The target is the archaeal small ribosomal subunit protein uS9: MSEMKIVVTSGKRKTATARAVIKPGKGRVRINSVPVEIHQPELARMKIMEPLIIAKELAEKVDIEVKTWGGGFMAQAEAARTAIARALLEFSGDEELRKAFLEYDRTLLVNDVRRKLPKIQGGRGARARRQTSYR

The starting design is a 75-residue minibinder: QSESDRRLIRLLRRMAYAALYRGRESGYLEEAYAHAKRLVEFVERYSKLSEETKRLMRRMLREIDEYWEEYKREQ

Structure prediction before any mutation:
């Protein structure tokens, strides 16, 4: 009787949370029961797929189910991408993959839970730094 | 290997261009550009890809840059 390896990880971004379950499989990835390939919106899909593309050889050999909740769609995408990246690393134990993820974007592995720090409080003043009106 | 490379290119192209086009319509173009460029550049540099595939990815990067530059000129 063979042993099936199953790993559970999590990720957070602002008030959004993601939980990923990874097991041996054929590269099927679902976010809240929806295949990642049709996930919307497109920018969120791209962010979620970043760790899968970087680790494509491993990703083709596993199935990943992700549940997300809380926050907005981009925060959920960022939480999901972190949960997936952690799942891939814990499942494989691949230190070269860890280095690749960190070189690409540290937030793949580290929750960004920083609260918005007070900038100059009310001190944005009329001329604080000649702040532009860029959007 | 060769078929896998072609699937990767089609995926990256479809994904990046969809994000750019939708990002332009929705006000996210700069973020979509930054992410698409970062991902494609990283994959081209760090993946074990054929030279043909790398050439196609560099072409994709030029197209992404041209799209962004065209948008900036219109602003």

The site is a mostly helical patch where the target's greasy Leu43, Met46, Met49, Ile53 and Ile54 lie among charged residues such as Glu42, Lys47, Glu50 and Lys56, with Tyr104 nearby. The binder meets it with its first two helices. All structures and outcomes here are computed, and none has been confirmed by experiment.

Each round alters the baseline, the best design so far, and changes carry forward only when they improve on it.

## Round 1

Is binding lost on changing the binder's alanine 18 to leucine? Yes, predicted binding declines sharply. Ala18, in the first helix, rests against the target's Glu42, and with leucine the binder finds no reliable placement. A longer greasy side chain probably fits poorly beside this charged residue.

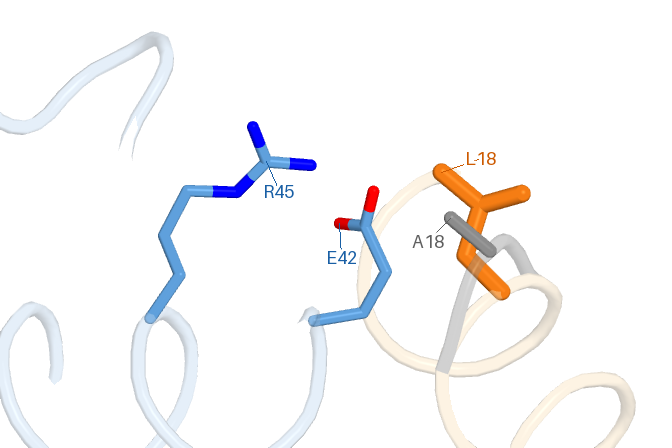
Alanine 18 to leucine near the target's Glu42 and Arg45, with the old side chain gray, the new one orange and target residues blue. In every panel, a dashed line is a polar contact in that particular model; some don't hold up in repeat predictions, and the text doesn't count them.

## Round 2

Would alanine 19 to valine, with phenylalanine 42 to leucine, be worth keeping? No, predicted binding falls steeply. Ala19 lies against the target's Glu42 and Met46, while Phe42, in the second helix, covers the target's Ile54, Ala100, Glu103 and Tyr104. The variant's position is uncertain, and either crowding at 19 or lost ring surface at 42 could be responsible.

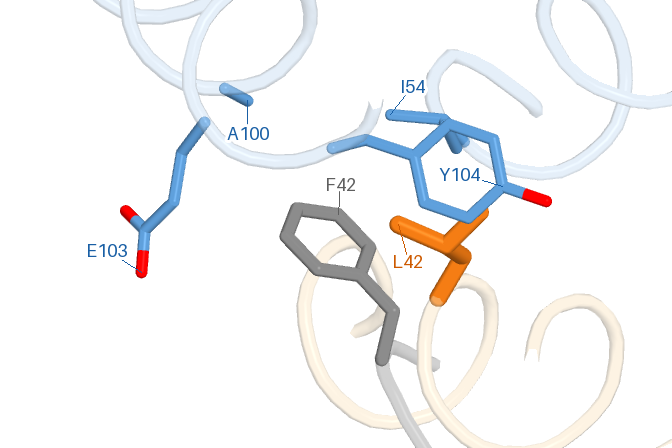
Phenylalanine 42 to leucine, overlaid on the earlier pose, near the target's Ile54 and Tyr104.

## Round 3

Does binding get worse or better with valine 43 to tyrosine? Much worse, the prediction says. The binder's Val43 only grazes the target's Ile53, yet the variant has no dependable docking position. The large ring may disturb the fit between the binder's own helices or against the target.

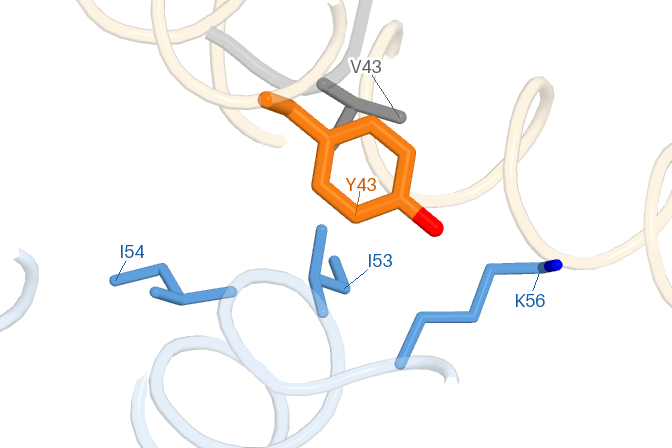
Valine 43 to tyrosine near the target's Ile53, Ile54 and Lys56.

## Round 4

Is binding lost with leucine 12 to valine and alanine 18 to isoleucine? Yes, a large decline is predicted. The baseline's Leu12 leans on the target's Ile53 and Ala18 on its Glu42, but the variant cannot be placed reliably. Bulk at 18 is a suspect after round 1, though the shorter valine may also contribute.

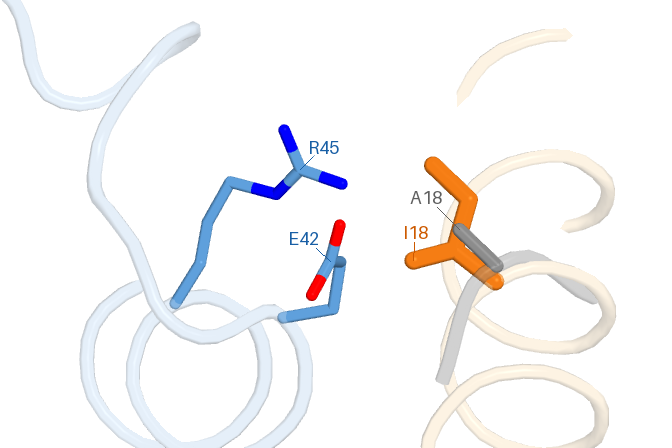
Alanine 18 to isoleucine, overlaid on the earlier pose, near the target's Glu42 and Arg45.

## Round 5

Would leucine 39 to tryptophan be worth adopting? No, modelled binding is far weaker. Leu39 sits in the middle of the second helix, among the target's Glu50, Ile53 and Tyr104. No convincing complex emerges with tryptophan, whose double ring is probably too large for this space.

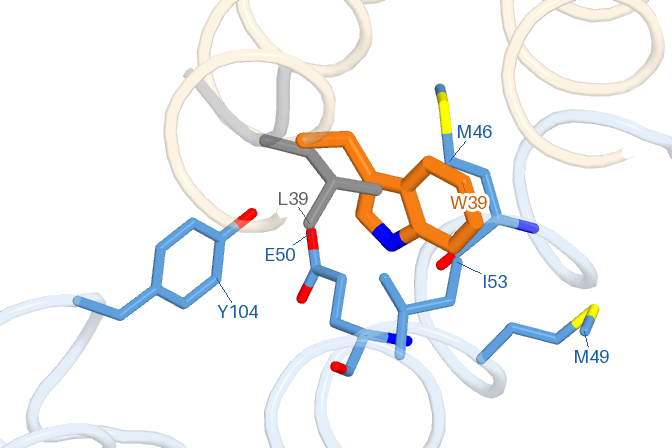
Leucine 39 to tryptophan, overlaid on the earlier pose, near the target's Glu50, Ile53 and Tyr104.

## Round 6

Is binding worse or better with methionine 15 to phenylalanine and tyrosine 46 to asparagine? Most likely far worse. The binder's flexible Met15 spans the target's Met46, Met49 and Ile53, whereas Tyr46 has no lasting partner. The variant's placement is doubtful. A rigid ring at 15 may fit badly, but the two effects cannot be separated.

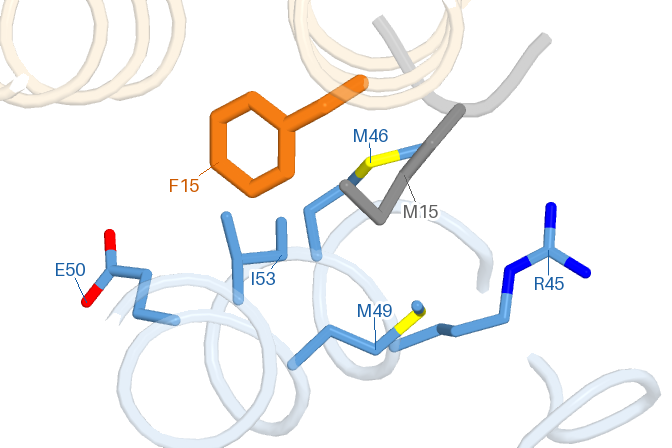
Methionine 15 to phenylalanine near the target's Met46, Met49 and Ile53.

## Round 7

Is binding lost with methionine 15 to threonine and serine 47 to phenylalanine? No, a gain is predicted, and both changes enter the baseline. The shorter Thr15 keeps the target's Met46 and Met49 but gives up its Ile53. In the loop after the binder's second helix, Ser47 has no steady contact, while Phe47 reaches the target's Ile54. Covering more greasy surface plausibly helps, though neither change is tested alone.

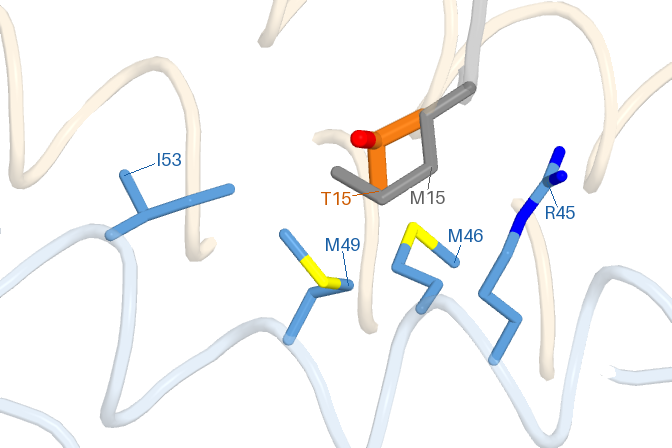
Methionine 15 to threonine near the target's Met46, Met49 and Ile53.

## Round 8

Would histidine 35 to tyrosine, with valine 43 to isoleucine, be worth keeping? No, computed binding drops heavily. His35 lies along the target's Lys47 and hydrogen bonds to its Glu50, while the binder's Val43 skims the target's Ile53. Both replacements add bulk, and either might explain why the variant has no settled position.

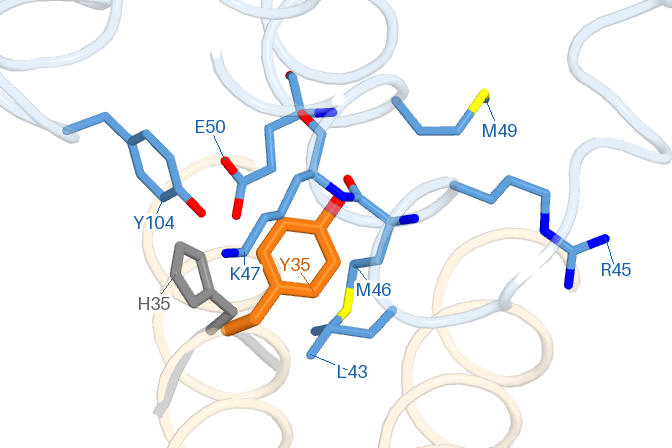
Histidine 35 to tyrosine, overlaid on the earlier pose, near the target's Lys47 and Glu50.

## Round 9

Does binding get worse or better with tyrosine 46 to histidine? Better, by prediction, so His46 joins the baseline. At the end of the second helix, Tyr46 by now touches the target's Ala100. Histidine instead meets the target's Glu103 and hydrogen bonds to it, and the binder's His35 gains contact with the target's Met46. The smaller polar ring seems to suit this acidic neighbour.

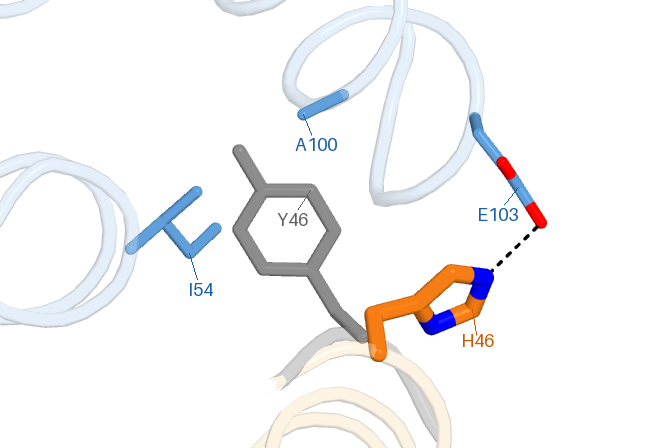
Tyrosine 46 to histidine near the target's Ala100 and Glu103.

## Round 10

Is binding lost with threonine 15 to leucine and alanine 18 to glycine? No, it is predicted to hold, and the baseline stays. Leu15 adds the target's Arg45 to the contacts with its Met46 and Met49, while Gly18, lacking a side chain, hardly reaches the target's Glu42. These shifts, and others elsewhere, may cancel out.

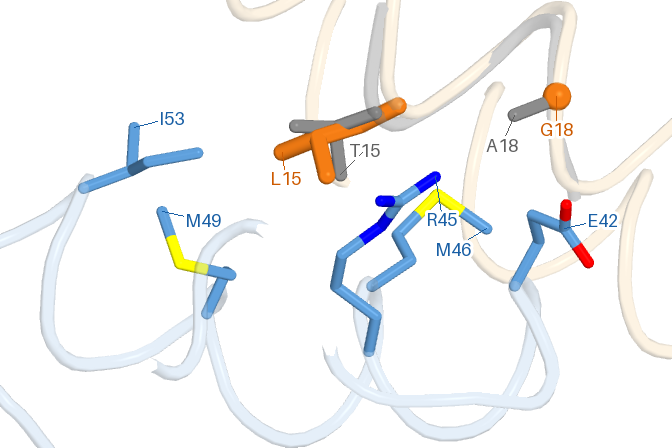
Threonine 15 to leucine and alanine 18 to glycine near the target's Glu42, Arg45 and Met46, with the old binder overlaid on the new pose.

## Round 11

Would tyrosine 28 to methionine, with histidine 35 to threonine, be worth keeping? Yes, predicted binding improves, and both carry forward. In the second helix, Tyr28 by now only brushes the target's Leu43, whereas Met28 settles against it. Thr35 loses histidine's hydrogen bond to the target's Glu50 but adds Leu43 while keeping Met46 and Lys47.

Better cover of the target's Leu43 is a plausible reason, with the credit undivided. Contacts also shift along the first helix, where the binder's Asp5 gains a salt bridge to the target's Lys56.

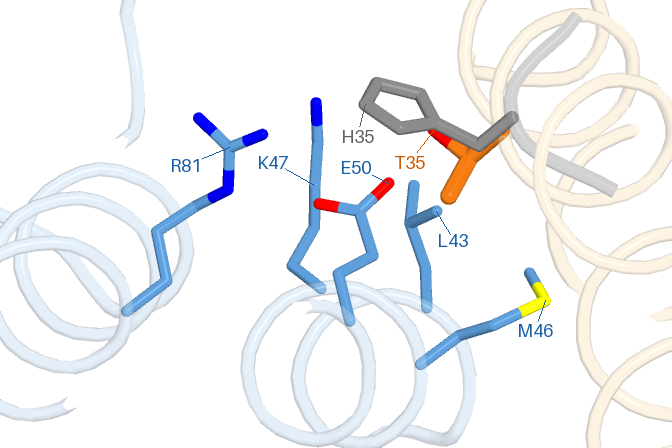
Histidine 35 to threonine near the target's Leu43, Met46, Lys47 and Glu50.

## Round 12

Is binding worse or better with alanine 18 to proline? Most likely neither, so Ala18 stays. Proline keeps the contact with the target's Glu42, although the binder's Asp5 loses its salt bridge. Proline often strains a helix, but its compact shape may suit a position where longer side chains fare poorly.

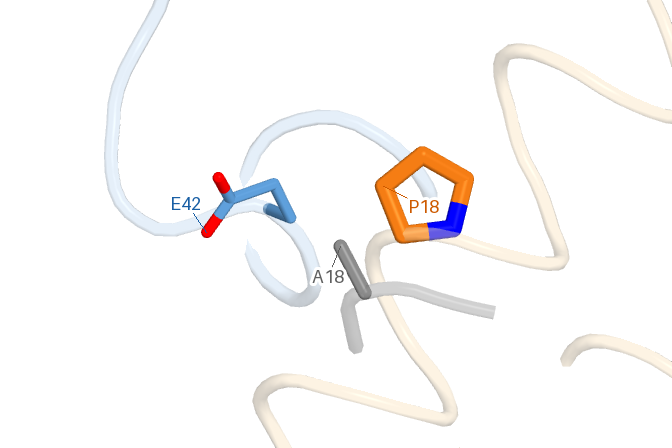
Alanine 18 to proline beside the target's Glu42.

## Round 13

Is binding lost with aspartate 5 to glutamate and threonine 15 to leucine? No, modelled binding is preserved, without a gain to keep. Glu5 loses both the salt bridge to the target's Lys56 and the unfavorable closeness to its Glu60. Leu15 gives up threonine's current hydrogen bond to the target's Arg45 and trades the target's Glu42 for Met49. Neither lost polar link appears essential.

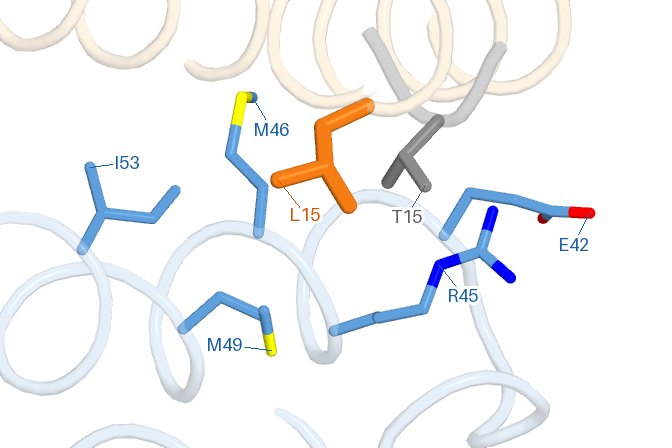
Threonine 15 to leucine near the target's Glu42, Arg45, Met46 and Met49.

## Round 14

Would alanine 19 to asparagine, with glutamate 31 to aspartate, be worth adopting? No, predicted binding is much poorer. Asn19 keeps the target's Glu42 and Leu43 and adds its Met46, putting a polar amide against greasy surface. The shorter Asp31 retains the salt bridge to the target's Lys47 but no longer lies against that residue or Leu43. Nearby, the binder's Thr35 and Ala36 lose contacts too, suggesting that one or both changes loosen this region.

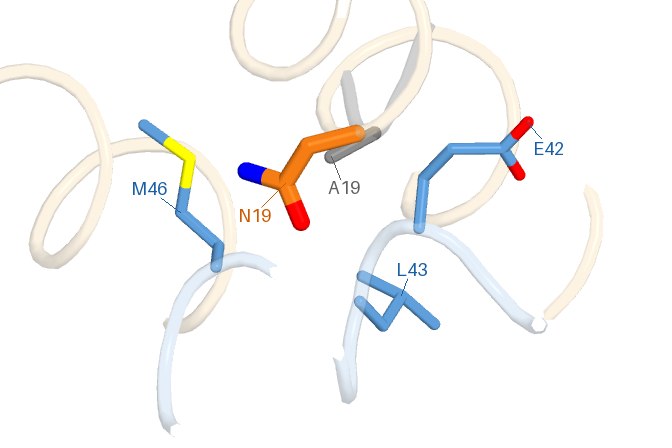
Alanine 19 to asparagine near the target's Glu42, Leu43 and Met46.

## Round 15

Does binding get worse or better with threonine 35 to isoleucine? Neither, in the prediction, and Thr35 remains. Isoleucine touches the same target residues, Leu43, Met46 and Lys47, while a few contacts elsewhere slip. Threonine's hydroxyl therefore seems dispensable.

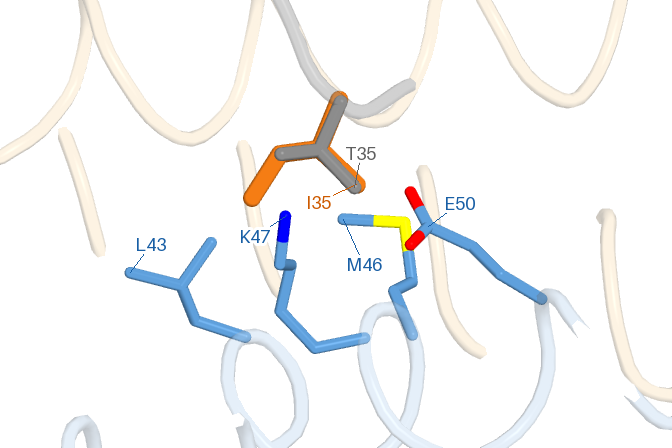
Threonine 35 to isoleucine near the target's Leu43, Met46 and Lys47.

## Round 16

Is binding lost with glutamate 31 to methionine and leucine 39 to lysine? Yes, the computed loss is large, and the complex is no longer well defined. Methionine cannot make Glu31's salt bridge to the target's Lys47. Lysine brings a charge where Leu39 meets the target's Ile53 and Tyr104, which could be costly even with the target's Glu50 nearby. Either change may be to blame.

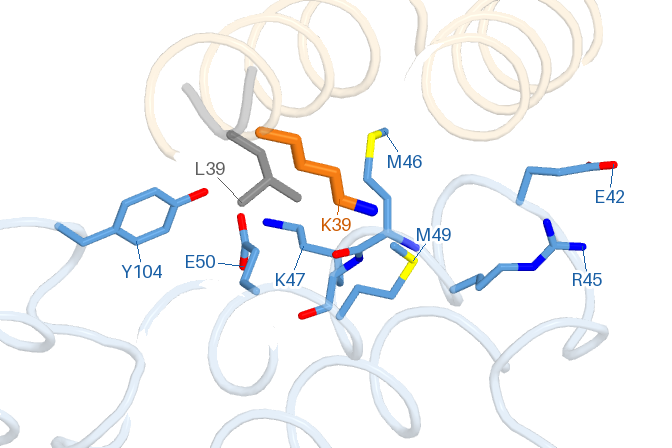
Leucine 39 to lysine, overlaid on the earlier pose, near the target's Glu50 and Tyr104.

## Round 17

Would threonine 35 to valine be worth keeping? Not especially, as predicted binding barely changes. Valine has nearly threonine's shape and keeps the target's Leu43, Met46 and Lys47. As in round 15, a compact branched side chain seems to serve whether or not it is polar.

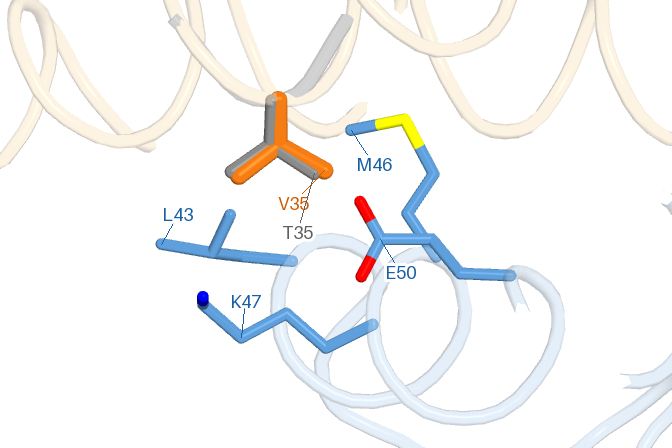
Threonine 35 to valine near the target's Leu43, Met46 and Lys47.

## Round 18

Is binding worse or better with leucine 8 to methionine? Most likely neither, so Leu8 stays. Both lie against the target's Ile53 from early in the first helix, and methionine also reaches the target's Lys56. The extra contact brings no evident benefit.

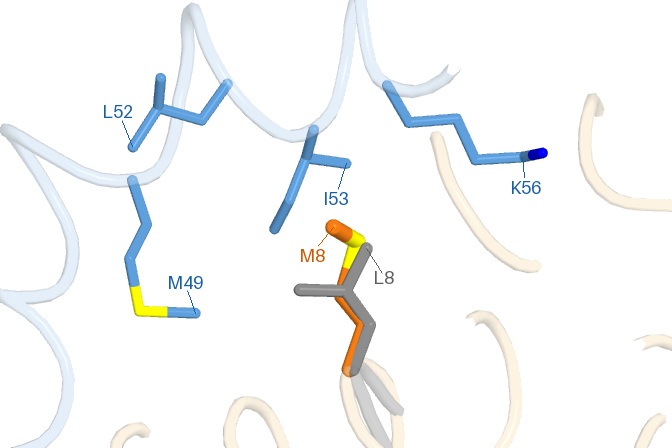
Leucine 8 to methionine near the target's Ile53 and Lys56.

## Round 19

Is binding lost with alanine 19 to arginine and phenylalanine 42 to tyrosine? Yes, it is expected to fall sharply, and the variant cannot be placed with any certainty. Ala19 tucks against the target's Glu42 and Leu43, where arginine may be too long despite the attractive charge. Tyrosine adds a hydroxyl where the binder's Phe42 meets the target's Ile53, Ile54 and Tyr104. Either could disrupt the fit.

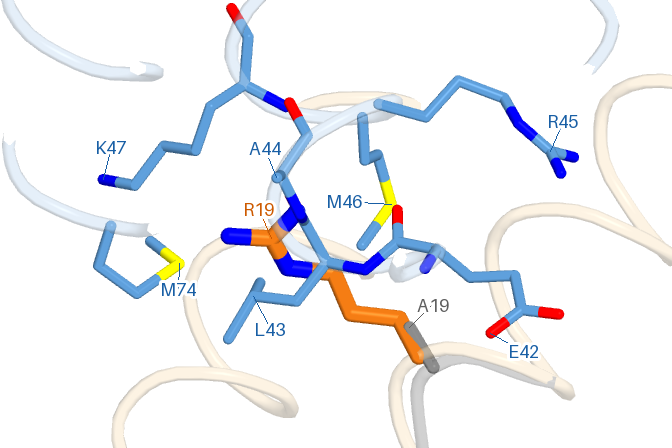
Alanine 19 to arginine, overlaid on the earlier pose, near the target's Glu42, Leu43 and Met46.

## What the target wants

The best design comes from round 11 and carries Thr15, Met28, Thr35, His46 and Phe47. It has a confidently modelled interface and far better predicted binding than the start: QSESDRRLIRLLRRTAYAALYRGRESGMLEEAYATAKRLVEFVERHFKLSEETKRLMRRMLREIDEYWEEYKREQ

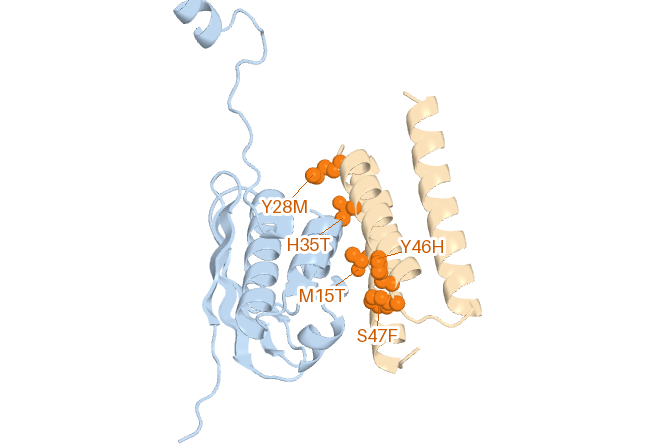
The final complex, with the target pale blue, the binder pale orange and side chains that differ from the start as orange spheres.

The predictions favor close, mostly nonpolar cover of two target patches. The binder's Leu8, Leu12, Leu39, Phe42 and Phe47 gather around the target's Ile53, with Leu39 and Phe42 also meeting its Tyr104. The binder's Ala19, Met28, Ala32, Thr35 and Ala36 cover the target's Leu43 and Met46. Around these patches, the binder's Arg22, Glu31 and Arg38 form salt bridges with the target's Glu42, Lys47 and Asp105, respectively.

Some binder positions allow a choice: leucine or methionine at 8, threonine or leucine at 15, a compact residue at 18, and threonine, valine or isoleucine at 35. Histidine is favored over tyrosine at 46, although its hydrogen bond does not persist in the final model.

The predictions argue most directly against extra bulk at 18, 39 and 43. They also discourage enlarging Ala19, replacing Glu31 or Phe42, putting large rings at 15 or 35, and placing a charge at 39, though those warnings rest on paired changes.